# Reading an Interface: Sequential Mutations in a Minibinder for Glutaredoxin 3

The target is glutaredoxin 3 from the mosquito *Culex pipiens*, a member of a family of small redox proteins; the chain used here may be only one domain of it.

Target sequence: MANTIVTSVDQYNKLISSPALTVTLFSADWAEQCKQILAVMTELAKQFSVVQFVDVPAEELSEVAIKHQIDAVPTVIFFQAEKAIVRIDGVDIAALTTNC

The binder is an 82-residue minibinder, and its helices 2 and 3 supply all the positions examined below.

Starting binder sequence: MSEKISPENFEEIVEILNELFKELSKEIGGVDEEIVRDFLSLIHRLKEAYENGNHERIVFVLRLIIKLLEELFRLRFKRRSQ

Here is the predicted structure of the unmutated complex.
């Protein structure tokens, strides 16, 4: 399975409203560390098929990034029914895998 | 629509950011090449956002720049304690 790349605010809001766990990466194409996190997310998606894995290009959806006070990339937020339940600032593969 | 920052004021903002980065880098004895590349990329993205008149992107990119400078400021105190 592939990570869902978000292209609009409406799509973003729909995805995080799911009662299923949504693992949301705020990313930027110039940030090399995001590639590492995306690769781990791709592997986790194979193991946790009911979990949504979502890539938000933070510059393109800057309104969303500002709303969540994103001040560094990568940042991962776990959502369930629109509630942010876990936030991981920076690269922390252990935290990413443990919270799935 | 918000009023656009004048080209003169924008150039001054960029100059201030560059001077802060340079001074902080010097005070901690230099920074990793990755940090330099990240800062330069962010300055480029700020200029693009300004040229395109995208206010939200300007705010977001500026936030990233300020956080990077804040981290360098914090590292300055760590290096002094060693």
């Amino acid at each position: 399975m592939a990570n869902t790349i978000v292209t609009s605010v409406d799509q973003y809001n729909k995805l995080i409203s799911s009662p299923a766990l949504t693992v949301t990466l705020f990313s930027a194409d110039w940030a090399e560390q995001c590639k590492q996190i995306l690769a781990v997310m791709t592997e986790l998606a194979k193991q946790f098929s009911v979990v949504q894995f979502v890539d938000v290009p933070a510059e393109e959806l800057s309104e969303v990034a500002i709303k969540h006070q994103i001040d560094a990339v990568p940042t991962v937020i776990f959502f369930q029914a629109e509630k942010a339940i876990v936030r991981i600032d920076g690269v922390d593969i252990a935290a990413l895998t443990t919270n799935c | 629509m918000s009023e656009k920052i004048s080209p003169e004021n924008f150039e001054e903002i960029v100059e201030i950011l560059n001077e802060l980065f340079k001074e902080l880098s010097k005070e901690i004895g230099g920074v990793d090449e990755e940090i330099v590349r990240d800062f330069l990329s962010l300055i480029h993205r700020l200029k693009e956002a300004y040229e395109n008149g995208n206010h939200e992107r300007i705010v977001f990119v500026l936030r990233l720049i300020i956080k990077l400078l804040e981290e360098l400021f914090r590292l300055r105190f760590k290096r002094r304690s060693q």

Each effect reported here rests on how a structure prediction model scores the interface, so structures and outcomes alike are computed, not measured. The model does not settle the starting design against the target in any pose it trusts, so no contact can be assigned to its side chains with confidence. Each step mutates the incumbent, the best design so far, and the starting design is the first to hold that place.

## Step 1: Arg57Tyr/Phe60Met

Both positions lie on the binder's helix 3. The mutations exchange a long positive side chain for an aromatic one at 57, and an aromatic ring for a flexible thioether chain at 60. Neither old residue has a reliable contact to lose.

The affinity of the Arg57Tyr/Phe60Met variant probably sinks below that of the incumbent, so the starting design stays in place. The new residues have no trusted placement either, and the contacts cannot explain the drop.

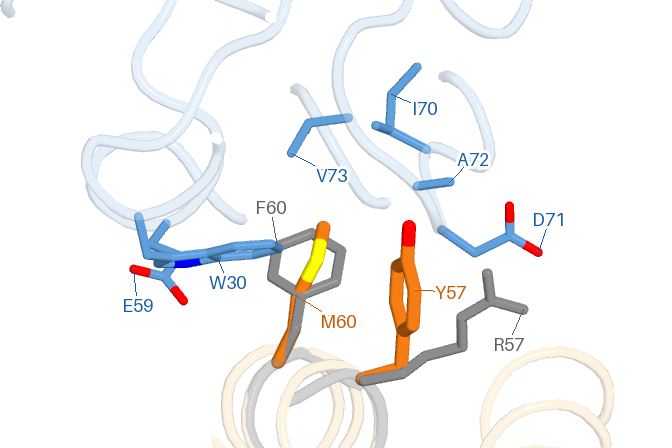
Arg57Tyr/Phe60Met with the old binder laid onto the new pose, near target residues Trp30, Glu59, Ile70, Asp71, Ala72 and Val73; old side chains are gray, new ones orange and target residues blue. Only one of the repeated predictions is pictured each time, with dashes for its possible hydrogen bonds; the text counts only contacts that most of the models share.

## Step 2: Arg45Lys/Leu64Asn

Arg45 is on the binder's helix 2 and Leu64 on helix 3. Lysine keeps the positive charge at 45, while asparagine replaces a greasy side chain with a polar one at 64. Again, the old residues have no dependable contacts.

Per the model, binding after Arg45Lys/Leu64Asn moves downward relative to the incumbent, and the mutations are dropped. No trusted contacts appear. Loss of greasy surface at 64 may contribute, but the pair was tested together.

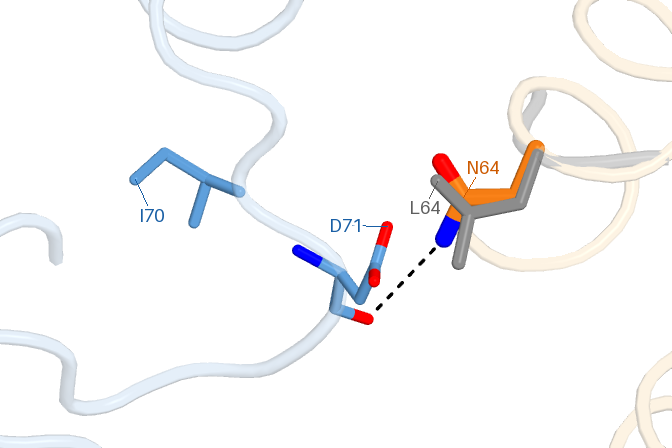
Arg45Lys/Leu64Asn, showing Leu64Asn with the old binder laid onto the new pose, near target residues Ile70 and Asp71.

## Step 3: Arg45Asp/Leu64Lys

The same two positions change again. Aspartate reverses the charge at 45, and lysine puts a positive charge where Leu64 was. The starting residues still have no confident contacts.

Arg45Asp/Leu64Lys is probably a worse binder than the incumbent, which remains the starting design. The variant is no better placed than its parent, so the contacts offer no explanation, and the two changes cannot be told apart.

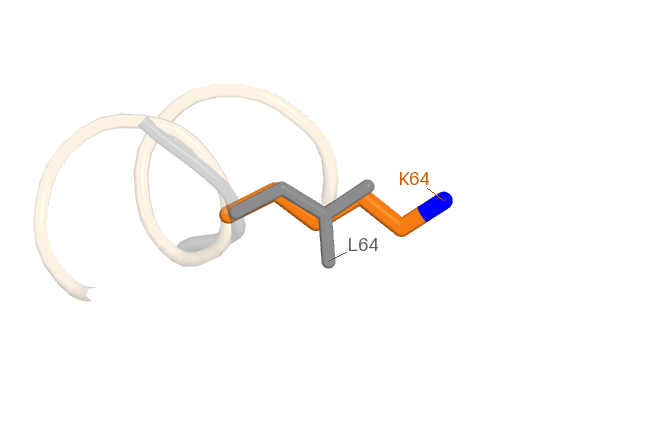
Arg45Asp/Leu64Lys, showing Leu64Lys with the old binder laid onto the new pose; no target residue is close enough to be drawn.

## Step 4: Phe60Leu/Lys67His

Both mutations fall on helix 3 of the binder. Leucine keeps position 60 greasy but gives up the aromatic ring; histidine replaces a long, charged lysine at 67 with a shorter ring. Neither old side chain has a trusted contact.

Against the target, the Phe60Leu/Lys67His form is predicted to perform far better than the incumbent, and it becomes the new one. The model now commits to a pose. Binder Leu60 nestles against target Ala58, Glu59, Ser62 and Ala65, while binder His67 rests on target Asp71 and Ala72. Leucine's compact, nonpolar shape probably suits the small residues around it, though the gain belongs to the pair.

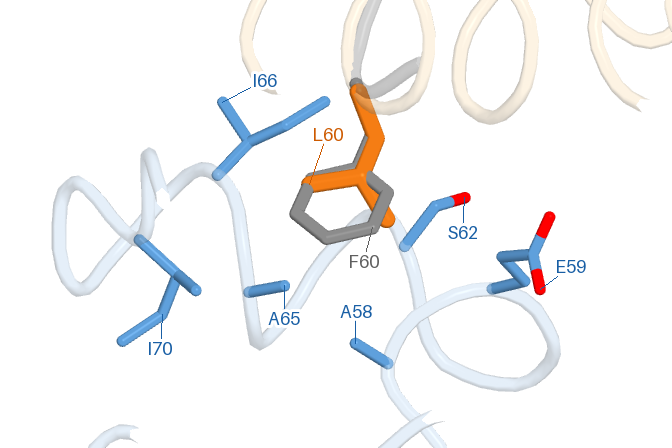
Phe60Leu, from the Phe60Leu/Lys67His pair, near target residues Ala58, Glu59, Ser62, Ala65, Ile66 and Ile70.

## Step 5: Glu56Arg/Leu60Glu

In the incumbent, binder Glu56 lies against target Ile66, and binder Leu60 fills the patch just described. The mutations reverse the charge at 56 and place a negative charge at 60.

The predicted standing of Glu56Arg/Leu60Glu against the incumbent is that it underperforms by a wide margin, so neither change is kept. The confident pose disappears, along with both sets of contacts. An acidic side chain at 60 would probably be unwelcome beside target Glu59, but the double change prevents a firm assignment.

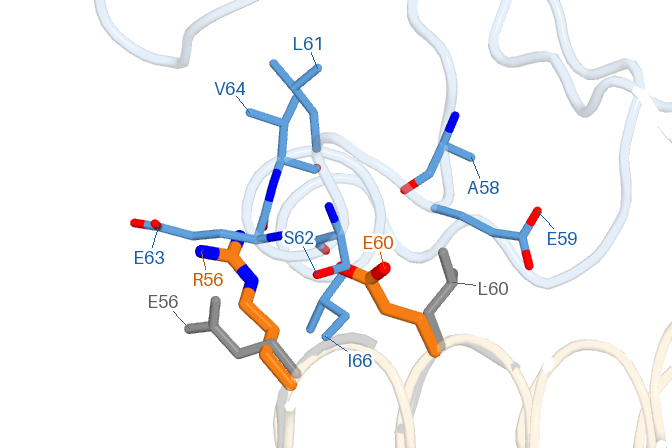
Glu56Arg/Leu60Glu laid onto the earlier design's pose, near target residues Ala58, Glu59, Leu61, Ser62, Glu63, Val64 and Ile66.

## Step 6: Arg45His

This single mutation is on the binder's helix 2. Arg45 forms salt bridges with target Asp29 and Glu59 and also lies against target Trp30 and Glu59. Histidine is shorter and less strongly basic.

The Arg45His variant's affinity probably rises above the incumbent's, and the mutation is carried forward. His45 keeps a hydrogen bond to target Glu59 and rests against it, giving up Asp29 and Trp30. Nearby, binder Arg57 gains a salt bridge with target Glu59 while losing one with target Glu60 and a hydrogen bond to the backbone of Glu59. The contacts at 45 become fewer, so they do not by themselves explain the improvement.

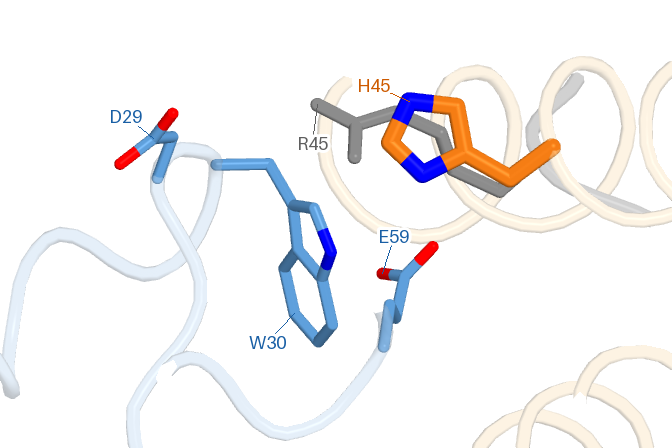
Arg45His near target residues Asp29, Trp30 and Glu59.

## Step 7: Arg57Leu

Binder Arg57, on helix 3, packs against target Glu59 and forms a salt bridge with it; its backbone also hydrogen-bonds to target Ser62. Leucine removes the charge but remains a sizable side chain.

Per the model, binding after Arg57Leu moves sharply downward relative to the incumbent, so Arg57 stays. Leu57 still touches target Glu59, but without the salt bridge. Binder Leu60 gains target Ile66, while binder Val61 loses Glu59. In this background, a likely cost is the lost positive charge opposite an acidic residue.

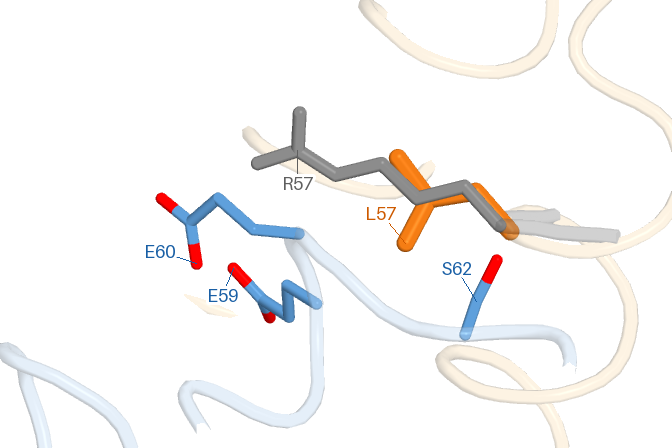
Arg57Leu near target residues Glu59, Glu60 and Ser62.

## Step 8: Leu60Glu/Arg63Gly

Leu60 still occupies its patch of target Ala58, Glu59, Ser62 and Ala65. Binder Arg63, also on helix 3, lies against target Asp71. The mutations bring back glutamate at 60 and strip the side chain from 63.

Leu60Glu/Arg63Gly is probably a much worse binder, and the incumbent is unchanged. Neither position retains a trusted contact. A negative charge near target Glu59 is again a plausible problem, with the loss of Arg63 possibly adding to it.

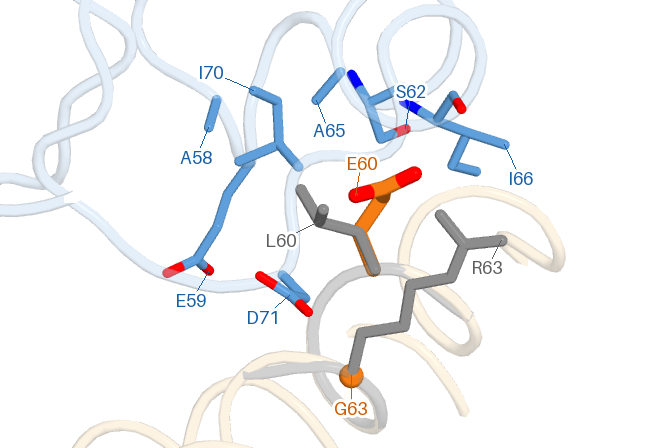
Leu60Glu/Arg63Gly laid onto the earlier design's pose, near target residues Ala58, Glu59, Ser62, Ala65, Ile66, Ile70 and Asp71.

## Step 9: Arg57Gln/Leu60Met

Here Arg57, with its salt bridge to target Glu59, becomes neutral but polar glutamine. Leu60, seated among target Ala58, Glu59, Ser62 and Ala65, becomes methionine, which is still nonpolar but more flexible.

Against the target, the Arg57Gln/Leu60Met form is predicted to perform far worse than the incumbent, and it is set aside. The trusted contacts at both positions vanish. Glutamine cannot replace arginine's charge, a probable part of the loss, but the share due to methionine is unknown.

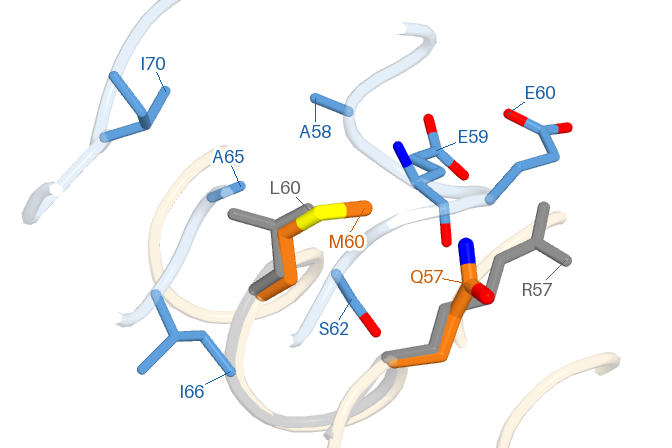
Arg57Gln/Leu60Met laid onto the earlier design's pose, near target residues Ala58, Glu59, Glu60, Ser62, Ala65, Ile66 and Ile70.

## Step 10: Leu42Met/Leu64Tyr

Binder Leu42, on helix 2, packs against target Trp30. Binder Leu64, on helix 3, covers target Asp71 and Ala72. Methionine is a mild change at 42; tyrosine brings a larger ring with a hydroxyl to 64.

The predicted standing of Leu42Met/Leu64Tyr is far below the incumbent, which is retained. No confident contacts survive at either position. Tyrosine's added bulk and polar group may fit poorly, but the change at 42 could equally matter.

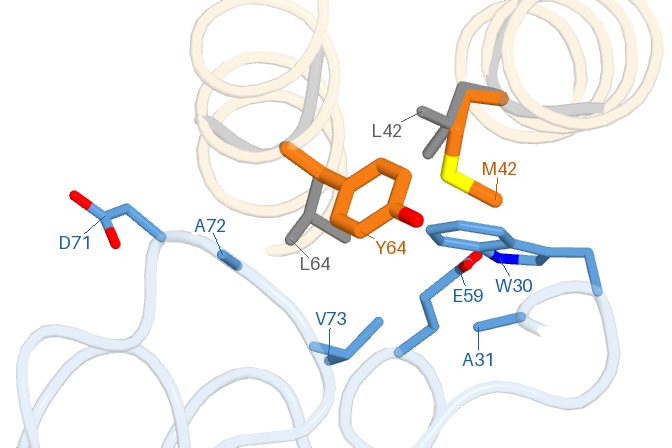
Leu42Met/Leu64Tyr laid onto the earlier design's pose, near target residues Trp30, Ala31, Glu59, Asp71, Ala72 and Val73.

## Step 11: Glu34Asn/Arg57Met

Binder Glu34, on helix 2, sits against target Glu32, an acidic residue beside another. Arg57 still makes its salt bridge to target Glu59 and its backbone hydrogen bond to target Ser62. The mutations neutralize both positions.

The affinity of Glu34Asn/Arg57Met probably sinks far below the incumbent's, so both original residues remain. The confident contacts are gone. Losing arginine's charge is the likelier source of trouble, since removing an acid near target Glu32 should ease repulsion, but this remains an inference from a pair.

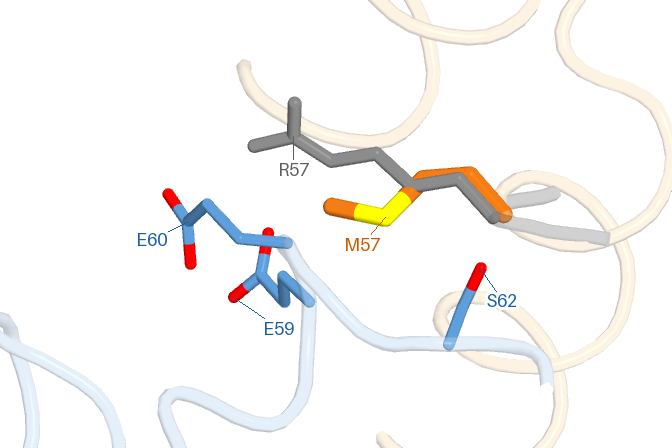
Arg57Met, from the Glu34Asn/Arg57Met pair, laid onto the earlier design's pose, near target residues Glu59, Glu60 and Ser62.

## Step 12: Glu56Asp/Val61Tyr

Binder Glu56 lies against target Ile66, and binder Val61 against target Glu59; both are on helix 3. Aspartate shortens the acid at 56, while tyrosine puts a large aromatic ring in place of small valine.

Per the model, binding after Glu56Asp/Val61Tyr moves steeply downward relative to the incumbent, and neither mutation is adopted. Both positions lose their trusted contacts. The jump in size at 61 is a plausible cause, though not an isolated one.

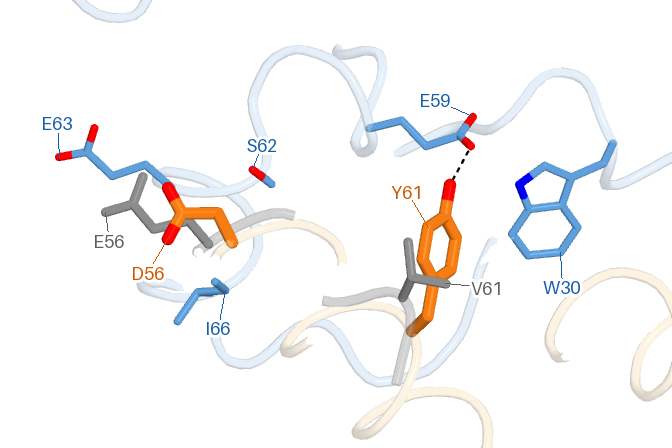
Glu56Asp/Val61Tyr near target residues Trp30, Glu59, Ser62, Glu63 and Ile66.

## Step 13: Glu56Ser/Leu64Phe

The acid at 56, resting on target Ile66, gives way to small, polar serine. Leu64, touching target Asp71 and Ala72, gives way to phenylalanine, a larger and fully nonpolar ring.

Glu56Ser/Leu64Phe is probably a better binder than the incumbent and takes its place. Ser56 hydrogen-bonds to target Ser62. Phe64 reaches across target Trp30, Ile70, Asp71, Ala72 and Val73, and binder Leu60 adds target Ile66. The broader nonpolar contact of the ring is a likely contributor, with the credit shared between the two mutations.

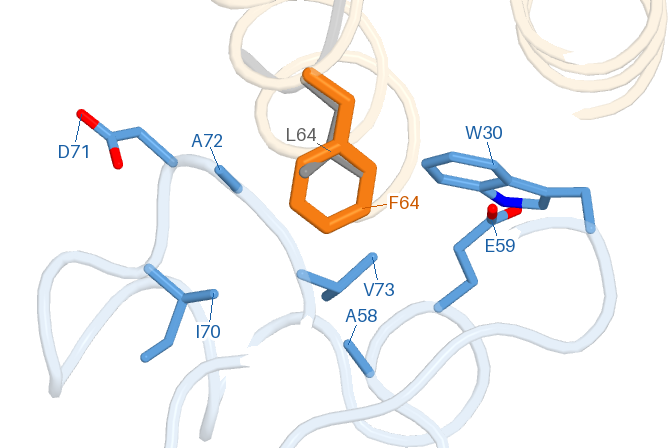
Leu64Phe, from the Glu56Ser/Leu64Phe pair, near target residues Trp30, Ala58, Glu59, Ile70, Asp71, Ala72 and Val73.

## Step 14: Ile65Gly

Binder Ile65 is on helix 3 but has no steady contact with the target. Glycine removes its side chain altogether.

Against the target, the Ile65Gly form is predicted to perform worse than the incumbent, so Ile65 is kept. Position 65 still has no steady contact, and binder His45 even gains target Trp30. The interface does not explain the loss; glycine's tendency to loosen helices might.

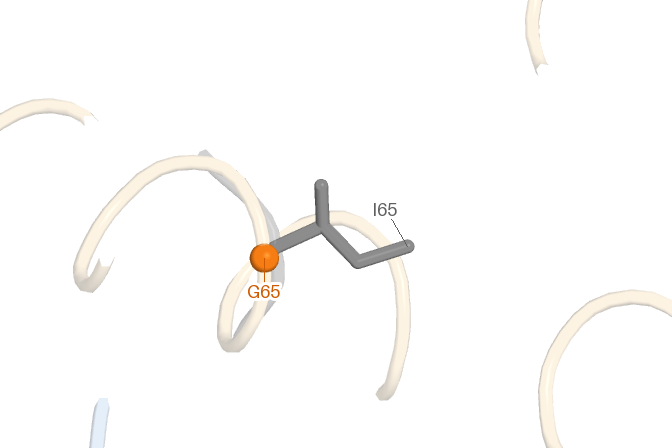
Ile65Gly, with no target residue close enough to be drawn.

## Step 15: Arg57Leu

The mutation from step 7 returns in a background that now has Ser56 and Phe64. Arg57 again forms a salt bridge with target Glu59, and its backbone hydrogen-bonds to target Ser62.

The predicted standing of Arg57Leu is that it matches the incumbent; without a gain, it is not carried forward. Leu57 packs against target Glu59 and Ser62, while binder Val61 loses Glu59. Nonpolar contact may now offset the missing charge, so the value of arginine appears to depend on its surroundings.

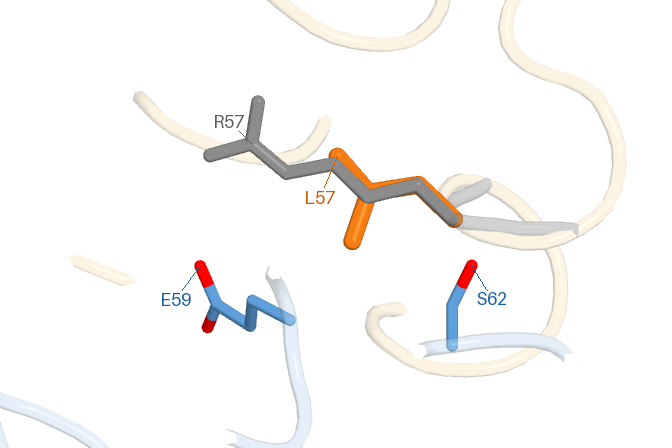
Arg57Leu near target residues Glu59 and Ser62.

## Step 16: Phe64Ile

Phe64 spans target Trp30, Ile70, Asp71, Ala72 and Val73. Isoleucine is also nonpolar, but it is smaller, branched and has no ring.

The affinity of Phe64Ile probably sinks far below the incumbent's, and Phe64 remains. The trusted contacts disappear. Since this is the only mutation, the predicted loss belongs to position 64, where the smaller side chain probably cannot cover the same surface.

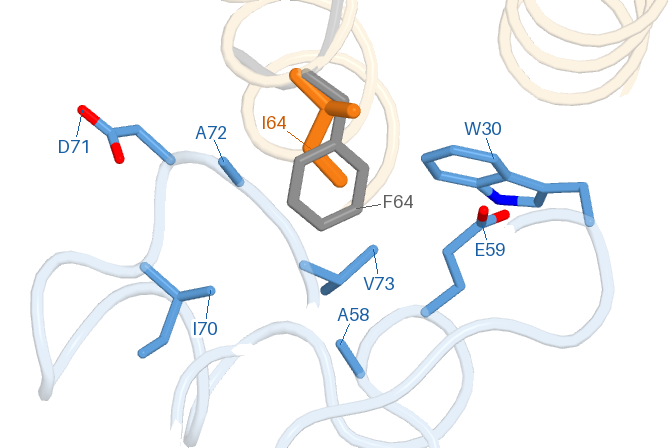
Phe64Ile laid onto the earlier design's pose, near target residues Trp30, Ala58, Glu59, Ile70, Asp71, Ala72 and Val73.

## The design that stands

The best design overall is the one from step 13. It carries Arg45His/Glu56Ser/Phe60Leu/Leu64Phe/Lys67His, and is predicted to bind far better than the starting design, in a pose the model trusts.

Final binder sequence: MSEKISPENFEEIVEILNELFKELSKEIGGVDEEIVRDFLSLIHHLKEAYENGNHSRIVLVLRFIIHLLEELFRLRFKRRSQ

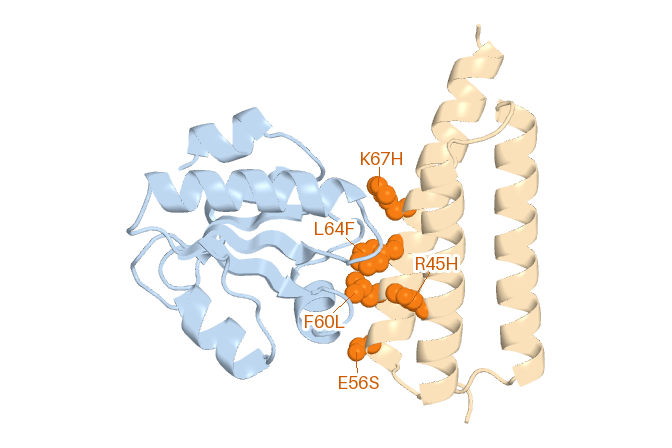
The whole final complex, with the target pale blue, the binder pale orange and the side chains that differ from the start shown as orange spheres.

## What this target wants from a binder

The predictions favor a helix 3 that presents nonpolar side chains to the target, framed by a few polar ones. At 60, leucine suits the patch formed by target Ala58, Glu59, Ser62, Ala65 and Ile66. Glutamate and methionine there accompany large losses, though always alongside another mutation. At 64, phenylalanine is favored over target Trp30 and the stretch from Ile70 to Val73. Isoleucine alone is costly, and tyrosine fails in a pair.

Target Glu59 favors partners that can answer its charge. Histidine at 45 improves on arginine in a direct comparison. Arginine at 57 is a sound choice, but leucine's effect there runs from very harmful to neutral depending on the background. Serine at 56 and histidine at 67 belong to successful pairs, so their separate value is unproven.

On helix 2, Leu42 supports the contact with target Trp30, as do Asp38 and Ser41. Val59 touches target Ile66, and small Val61 touches target Glu59; a bulky ring at 61 looks risky, though it was tried only in a pair. The predictions also advise against acid at 60 and against glycine at 65, a reminder that a residue without a steady target contact can still matter.